Client: My target is an HxlR family transcriptional regulator from Actinomycetes: MPTLTAAQRREIERLEYDAFLAQCPSRQLLDQLSSKWVTLLLCALHERPHRYSELAREVAGVSQKMLTQTLRTLERDGLITRSVEATVPVTVTYSITDLGESLFVVVQHLKRWAESNMPAVHRAREAYDEAVLAPTTR

The starting design is an 83-residue minibinder: SSSVNFEEMTLEELVDKTLELMEESVEESKVSEEDKKRFFSKAKIGRKIMKRYKGSPFQPIVAYDVVLMPLAFRRYLLEKSSQ

Co-folded model of the target and the binder:
């Protein structure tokens, strides 16, 4: 059986990566998980459990509709739990799960990467725009 | 709220732990055995891709992709099994 070259292994791994990305069952679900509200909510719940009204105050600009939808999505994904206490009135508290915590830290790594690399991205973007906008003589 | 210190993990350890938590939840779910195997196969591919990018300055983007895709697939499978 022939041994794969390094180039052949890289090509197979790229095809596996492309196939992995193409197998996503729902692009819309990924878009929901990428929303800025998810990041802000997980950040808040990383600090401590919150009631709904506390989240509404801490996540500036979020509508009640969007907050409710986002919390449902996070709960369905197992990133947070919702607990209900039989107080008067009833108390509903949201808490982050271990899965939610681990995802939050992955997102923090991406955020730090972006902050470190944005000057290079801007320079690359400017170089591309300058090349595209340059007049051609033909 | 968690006793696990995710912030002290390397990125590879973090991805592995995140996928492990998903795998545990899928294993305990009512998802069919066939669909559980599909999920575990995707998690295995994600770990392989993550290892492929060890030392790459782009590893944080890859980490995000390889955890987010299985998370979305997990949601799909859990919703499918509830119908």
């Amino acid at each position: 059986m022939p041994t794969l070259t390094a180039a052949q292994r890289r090509e197979i791994e790229r095809l596996e990566y492309d196939a992995f990305l193409a197998q996503c069952p729902s692009r819309q679900l990924l878009d929901q998980l990428s929303s800025k509200w998810v990041t802000l909510l997980l950040c808040a719940l990383h600090e401590r459990p919150h009631r709904y009204s506390e989240l509404a105050r801490e996540v500036a600009g979020v509508s009640q509709k969007m907050l409710t939808q986002t919390l449902r999505t996070l709960e369905r994904d197992g990133l947070i739990t919702r607990s209900v206490e039989a107080t008067v009135p009833v108390t509903v508290t949201y808490s982050i799960t271990d899965l939610g915590e681990s995802l939050f830290v992955v997102v923090q790594h991406l955020k730090r990467w972006a902050e470190s690399n944005m000057p290079a991205v801007h320079r690359a973007r400017e170089a591309y725009d300058e090349a595209v906008l340059a007049p051609t003589t033909r | 709220s968690s006793s696990v210190n995710f912030e002290e993990m390397t990125l590879e350890e973090l991805v592995d732990k995140t996928l492990e938590l998903m795998e545990e939840s899928v294993e305990e779910s009512k998802v069919s055995e066939e669909d559980k195997k599909r999920f575990f196969s995707k998690a295995k591919i994600g770990r392989k891709i993550m290892k492929r990018y060890k030392g790459s300055p782009f590893q944080p983007i890859v980490a995000y992709d390889v955890v987010l895709m299985p998370l979305a697939f997990r949601r799909y499978l859990l919703e499918k099994s509830s119908q």

How does it sit on the target?

Consultant: Every structure and binding effect here is inferred by computation, and none is measured. The binder's opening loop and helix 1 lie along the target's helix from D98 to H109. Helix 2 covers the target's Y17 and F20 and forms salt bridges with its E13 and E16. Helix 3 runs from the target's W113, across a leucine-rich surface, to its charged R76 and D77. Each trial alters the best binder so far, which we call the parent.

Client: What does R74F do in helix 3?

Consultant: Predicted binding is about the same, so the parent stays. The arginine hydrogen-bonds to the backbone of the target's D77, whereas phenylalanine finds no lasting partner. Contacts appear elsewhere, including a salt bridge from binder R52 to target E16. The backbone bond seems dispensable, or at least possible to compensate for.

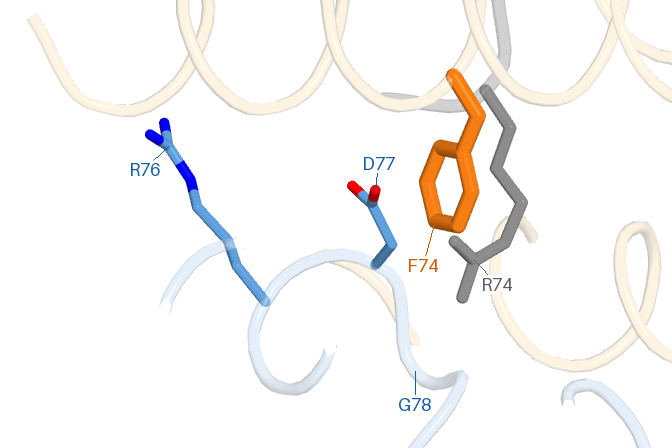
R74F near target R76, D77 and G78, with the old side chain gray, the new one orange and the target's residues blue. The close-ups each come from a single predicted structure, whose polar contacts are dashed; a bond that most other predictions lack is treated as absent in the text.

Client: How about F6L in the opening loop together with V67F in helix 3?

Consultant: The pair is a large predicted loss and is dropped. In the parent, F6 rests against the target's D98, E101, S102 and V105, while V67 only grazes the target's L103 and V106. The variant cannot be placed reliably. Leucine may cover too little, or phenylalanine may crowd position 67, but this trial cannot separate the two.

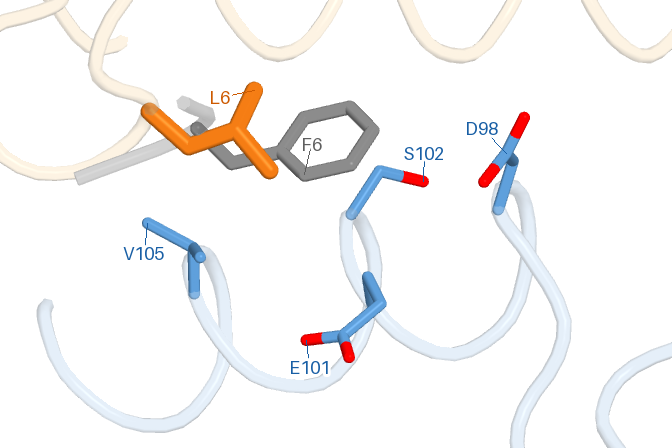
F6L beside target D98, E101, S102 and V105.

Client: And M22E, in helix 1?

Consultant: It is predicted to bind worse, so methionine stays. Either side chain touches the target's L99, but a carboxylate is probably a poorer neighbor for leucine. Other contacts disappear too, including binder S2's hydrogen bond to target D98 and binder K48's salt bridge with target E16.

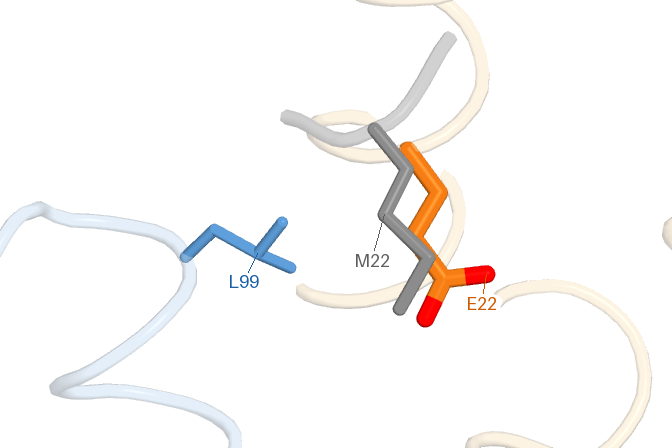
M22E next to target L99.

Client: What happens with M69Y in helix 3?

Consultant: The predicted effect is neutral, and the parent is unchanged. Tyrosine lies against the target's F20 and C24 just as methionine does, so there appears to be room for a ring. Binder A72 gains contact with target L29, while binder K48 loses its salt bridge.

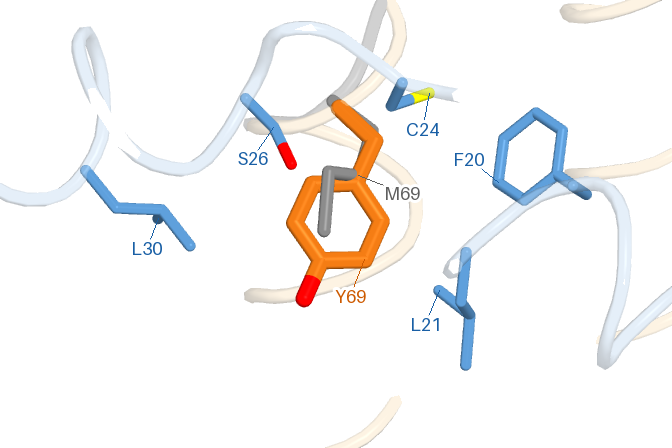
M69Y among target F20, L21, C24, S26 and L30.

Client: What about I61V, early in helix 3?

Consultant: This is a predicted gain, and the variant becomes the parent. Isoleucine touches the target's W113; valine touches both W113 and L110, and binder A72 now meets target L29. Removing one carbon may let the helix settle closer while keeping a branched, nonpolar side chain against the tryptophan.

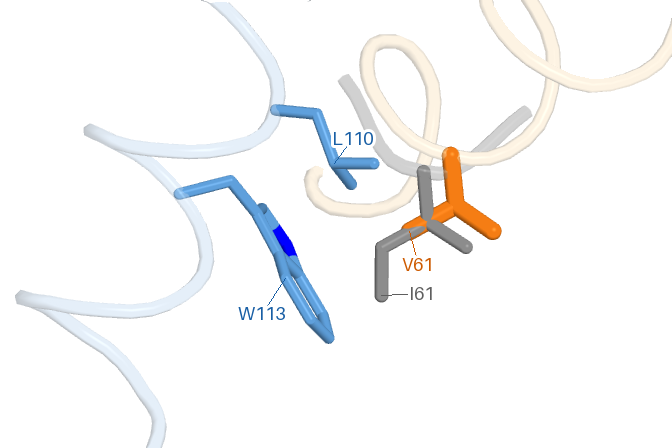
I61V with target L110 and W113.

Client: How does L21Y in the binder's helix 1 fare?

Consultant: The calculation has no real preference, so leucine stays. Tyrosine keeps leucine's contacts with the target's D98 and L99 and also reaches S102. However, binder F6 loses its packing against target D98, and binder T18 against target S102. The larger ring seems merely to redistribute contact.

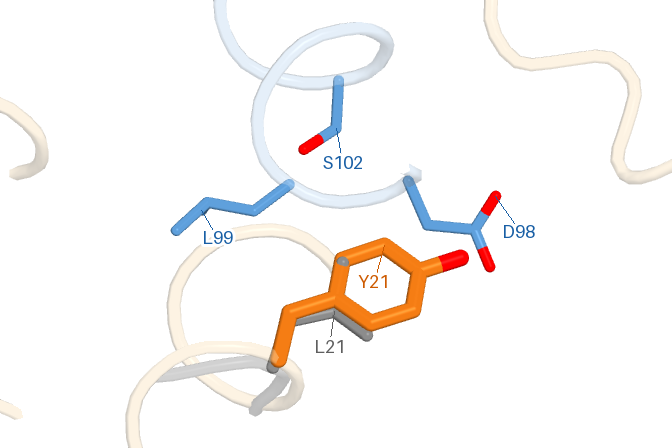
L21Y beside target D98, L99 and S102.

Client: What comes of A72E in helix 3?

Consultant: It is disfavored by the calculation and set aside. Alanine sits against the target's L29, but glutamate holds no steady contact, and binder R75 loses its hydrogen bond to target Q32. A longer, charged side chain probably fits poorly among the target's leucines.

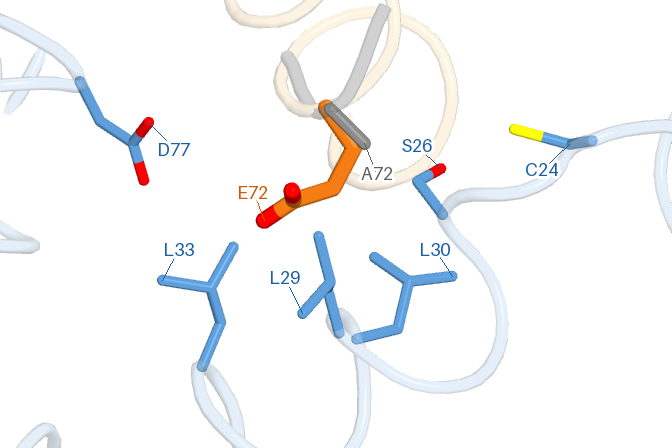
A72E with nearby target residues including L29, L30, L33 and D77.

Client: Back in the opening loop, what does F6T do?

Consultant: The predicted effect is strongly negative, so phenylalanine stays. Its ring spans the target's D98, E101, S102 and V105, whereas threonine reaches only V105. Binder L14 also loses touch with target S102 and V106. I infer that the broad ring helps seat both the loop and helix 1. That fits the earlier trial containing F6L, though it does not clear V67F.

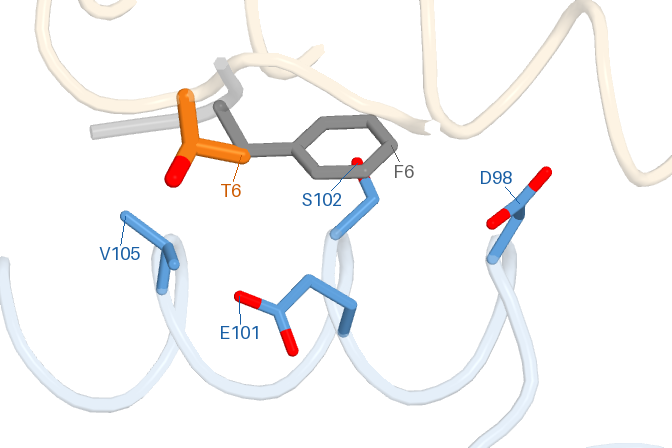
F6T against target D98, E101, S102 and V105.

Client: And L14R, in helix 1?

Consultant: That variant is predicted to bind far worse and is discarded. Leucine nestles against the target's S102, V105 and V106; with arginine, no dependable arrangement of the complex emerges. The likely difficulty is burying a long, charged side chain against valines, which offer nothing to replace the water it sheds.

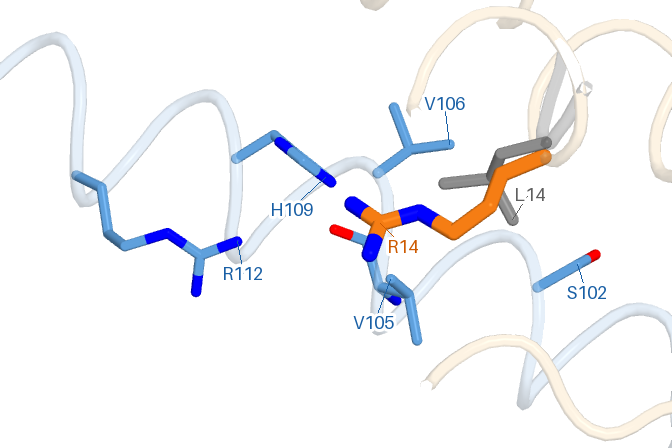
L14R laid onto the parent's pose, near target S102, V105, V106, H109 and R112.

Client: What about P60M, near the start of helix 3?

Consultant: A large predicted loss, so proline is retained. Proline touches the target's H109 and W113, and methionine adds L110. Yet target W113 loses its hydrogen bond with binder P57's backbone and its contact with binder F58, while binder V61 parts from target L110. Compact, rigid proline may shape this turn so that its neighbors can engage. A replacement can gain contact itself while costing the interface more.

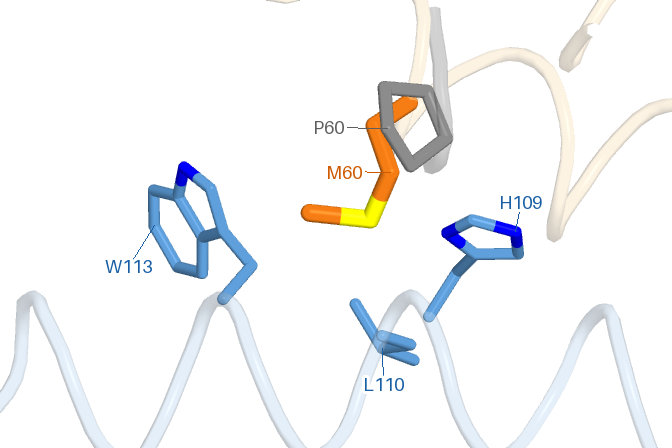
P60M beside target H109, L110 and W113.

Client: How does L71E, farther along that helix, turn out?

Consultant: The calculation strongly disfavors it, and the parent stands. Leucine lies against the target's L29, in a neighborhood full of leucines. With glutamate, the binder's placement becomes uncertain. A charge on this oily surface is the probable cause.

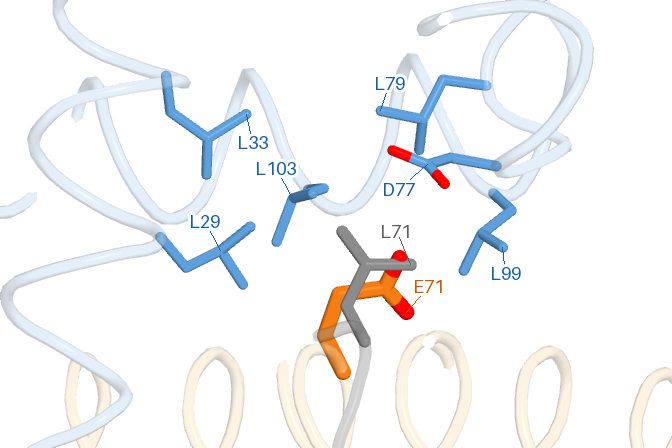
L71E among target L29, L33, D77, L79, L99 and L103.

Client: What if position 74 takes a different replacement, R74E?

Consultant: It is predicted to bind much worse, so arginine remains. The parent's hydrogen bond to the backbone of target D77 gives way to a complex with no trustworthy pose. Losing that bond cannot be the whole explanation, since R74F loses it with little effect. More plausibly, glutamate is repelled by D77's carboxylate and nearby backbone oxygens.

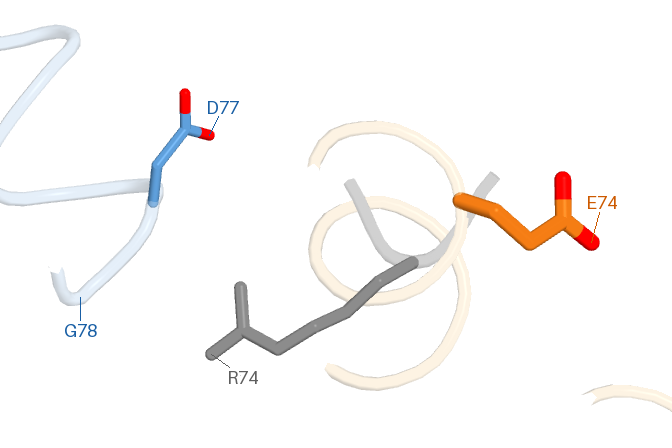
R74E near target D77 and G78.

Client: And M69S, also in helix 3?

Consultant: The calculation favors it, so it joins V61 in the parent. Serine gives up methionine's contact with target C24, but still touches target F20 and hydrogen-bonds to its backbone. Binder K42 also gains packing and a backbone hydrogen bond at F20. Since tyrosine is tolerated here, the benefit probably comes from these new interactions more than from relief of crowding.

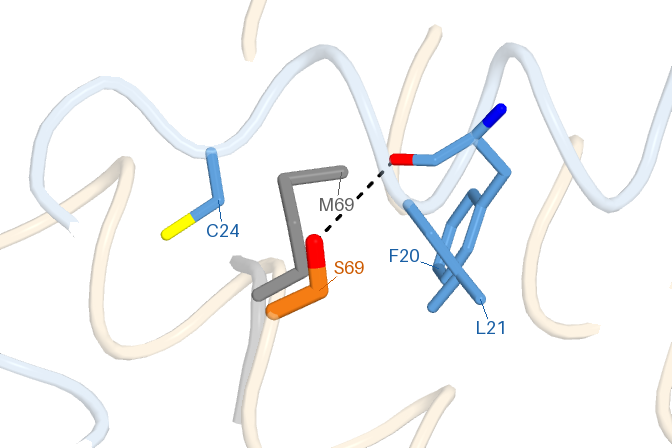
M69S with target F20, L21 and C24.

Client: What does K42M do in helix 2?

Consultant: Predicted binding hardly changes, and lysine is kept. Methionine trades the hydrogen bond to target F20's backbone for packing against F20 and Q23, while binder S69 no longer rests against F20. Either chemistry seems acceptable here.

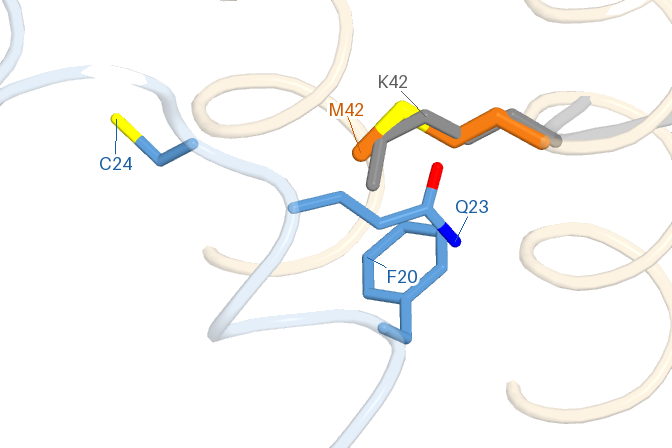
K42M beside target F20, Q23 and C24.

Client: How about E7Y in the opening loop with R75A in helix 3?

Consultant: Together they have a positive predicted effect, and both enter the parent. Tyrosine keeps glutamate's hydrogen bond to target H46 and adds packing against H46 and V105. Alanine keeps only the contact with target L29, giving up arginine's hydrogen bond to target Q32 and salt bridge with target D77, but also removing a positive charge beside target R76. Elsewhere, binder E79 loses its salt bridge with R76, and binder K42 bonds to the backbone of target Q23. Added packing, reduced repulsion or both could be responsible.

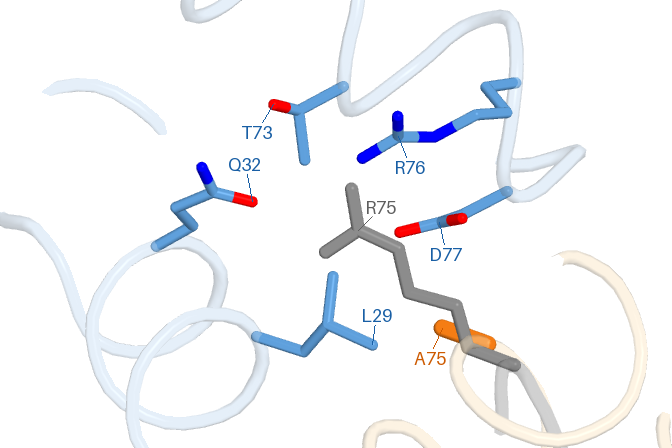
R75A among target L29, Q32, T73, R76 and D77.

Client: What happens with D16S in helix 1 plus A75R?

Consultant: The result is a predicted loss, so neither is adopted. Binder position 16 has no persistent target contact with either side chain. Arginine recovers its bonds to the target's Q32 and D77, and binder E79's salt bridge returns, but so does the like charge beside target R76. Binder K42 also loses its bond to target Q23. This suggests alanine suits position 75 better, although an indirect effect of D16S cannot be excluded.

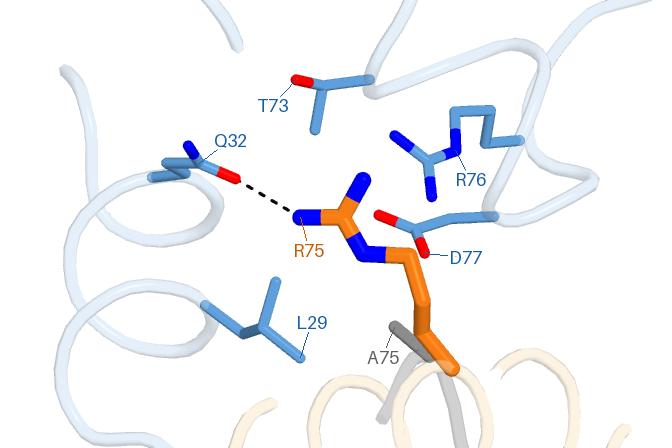
A75R among target L29, Q32, T73, R76 and D77.

Client: Which design comes out best overall?

Consultant: The one carrying E7Y, I61V, M69S and R75A. It is predicted to bind far better than the start, with a confidently modelled interface.

Its sequence is: SSSVNFYEMTLEELVDKTLELMEESVEESKVSEEDKKRFFSKAKIGRKIMKRYKGSPFQPVVAYDVVLSPLAFRAYLLEKSSQ

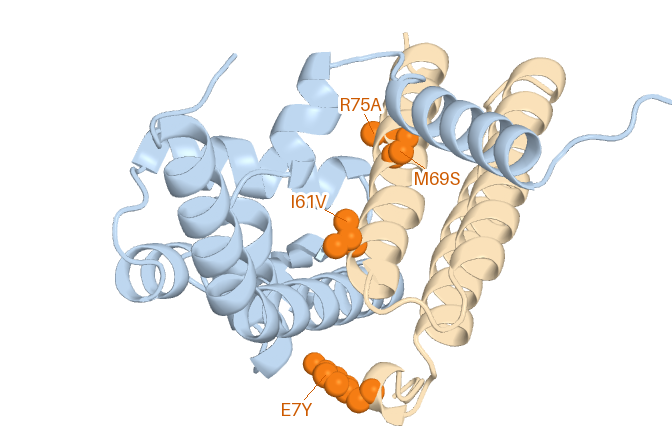
The whole final complex, with the target pale blue, the binder pale orange and the side chains that differ from the start as orange spheres.

Client: So what does this target want from a binder?

Consultant: Along the target's helix around S102 and V105, the predictions favor a broad ring at binder position 6 and nonpolar side chains at 14 and 22. Around the target's W113, they favor proline at binder position 60 and a compact valine at 61. On the leucine-rich surface near target L29, they favor binder L71 and a small, uncharged A72.

Beside target F20, serine is preferred at binder position 69, though its hydrogen bond does not persist in the final model. Tyrosine at 7 and alanine at 75 are favored as a pair. Binder positions 21 and 42 show some latitude, and 74 accepts arginine or phenylalanine.

The predictions argue against putting charges on the nonpolar contacts at binder positions 14, 22, 71 and 72, placing an acid at 74, shrinking F6 to threonine, or swapping P60 for a long, flexible side chain.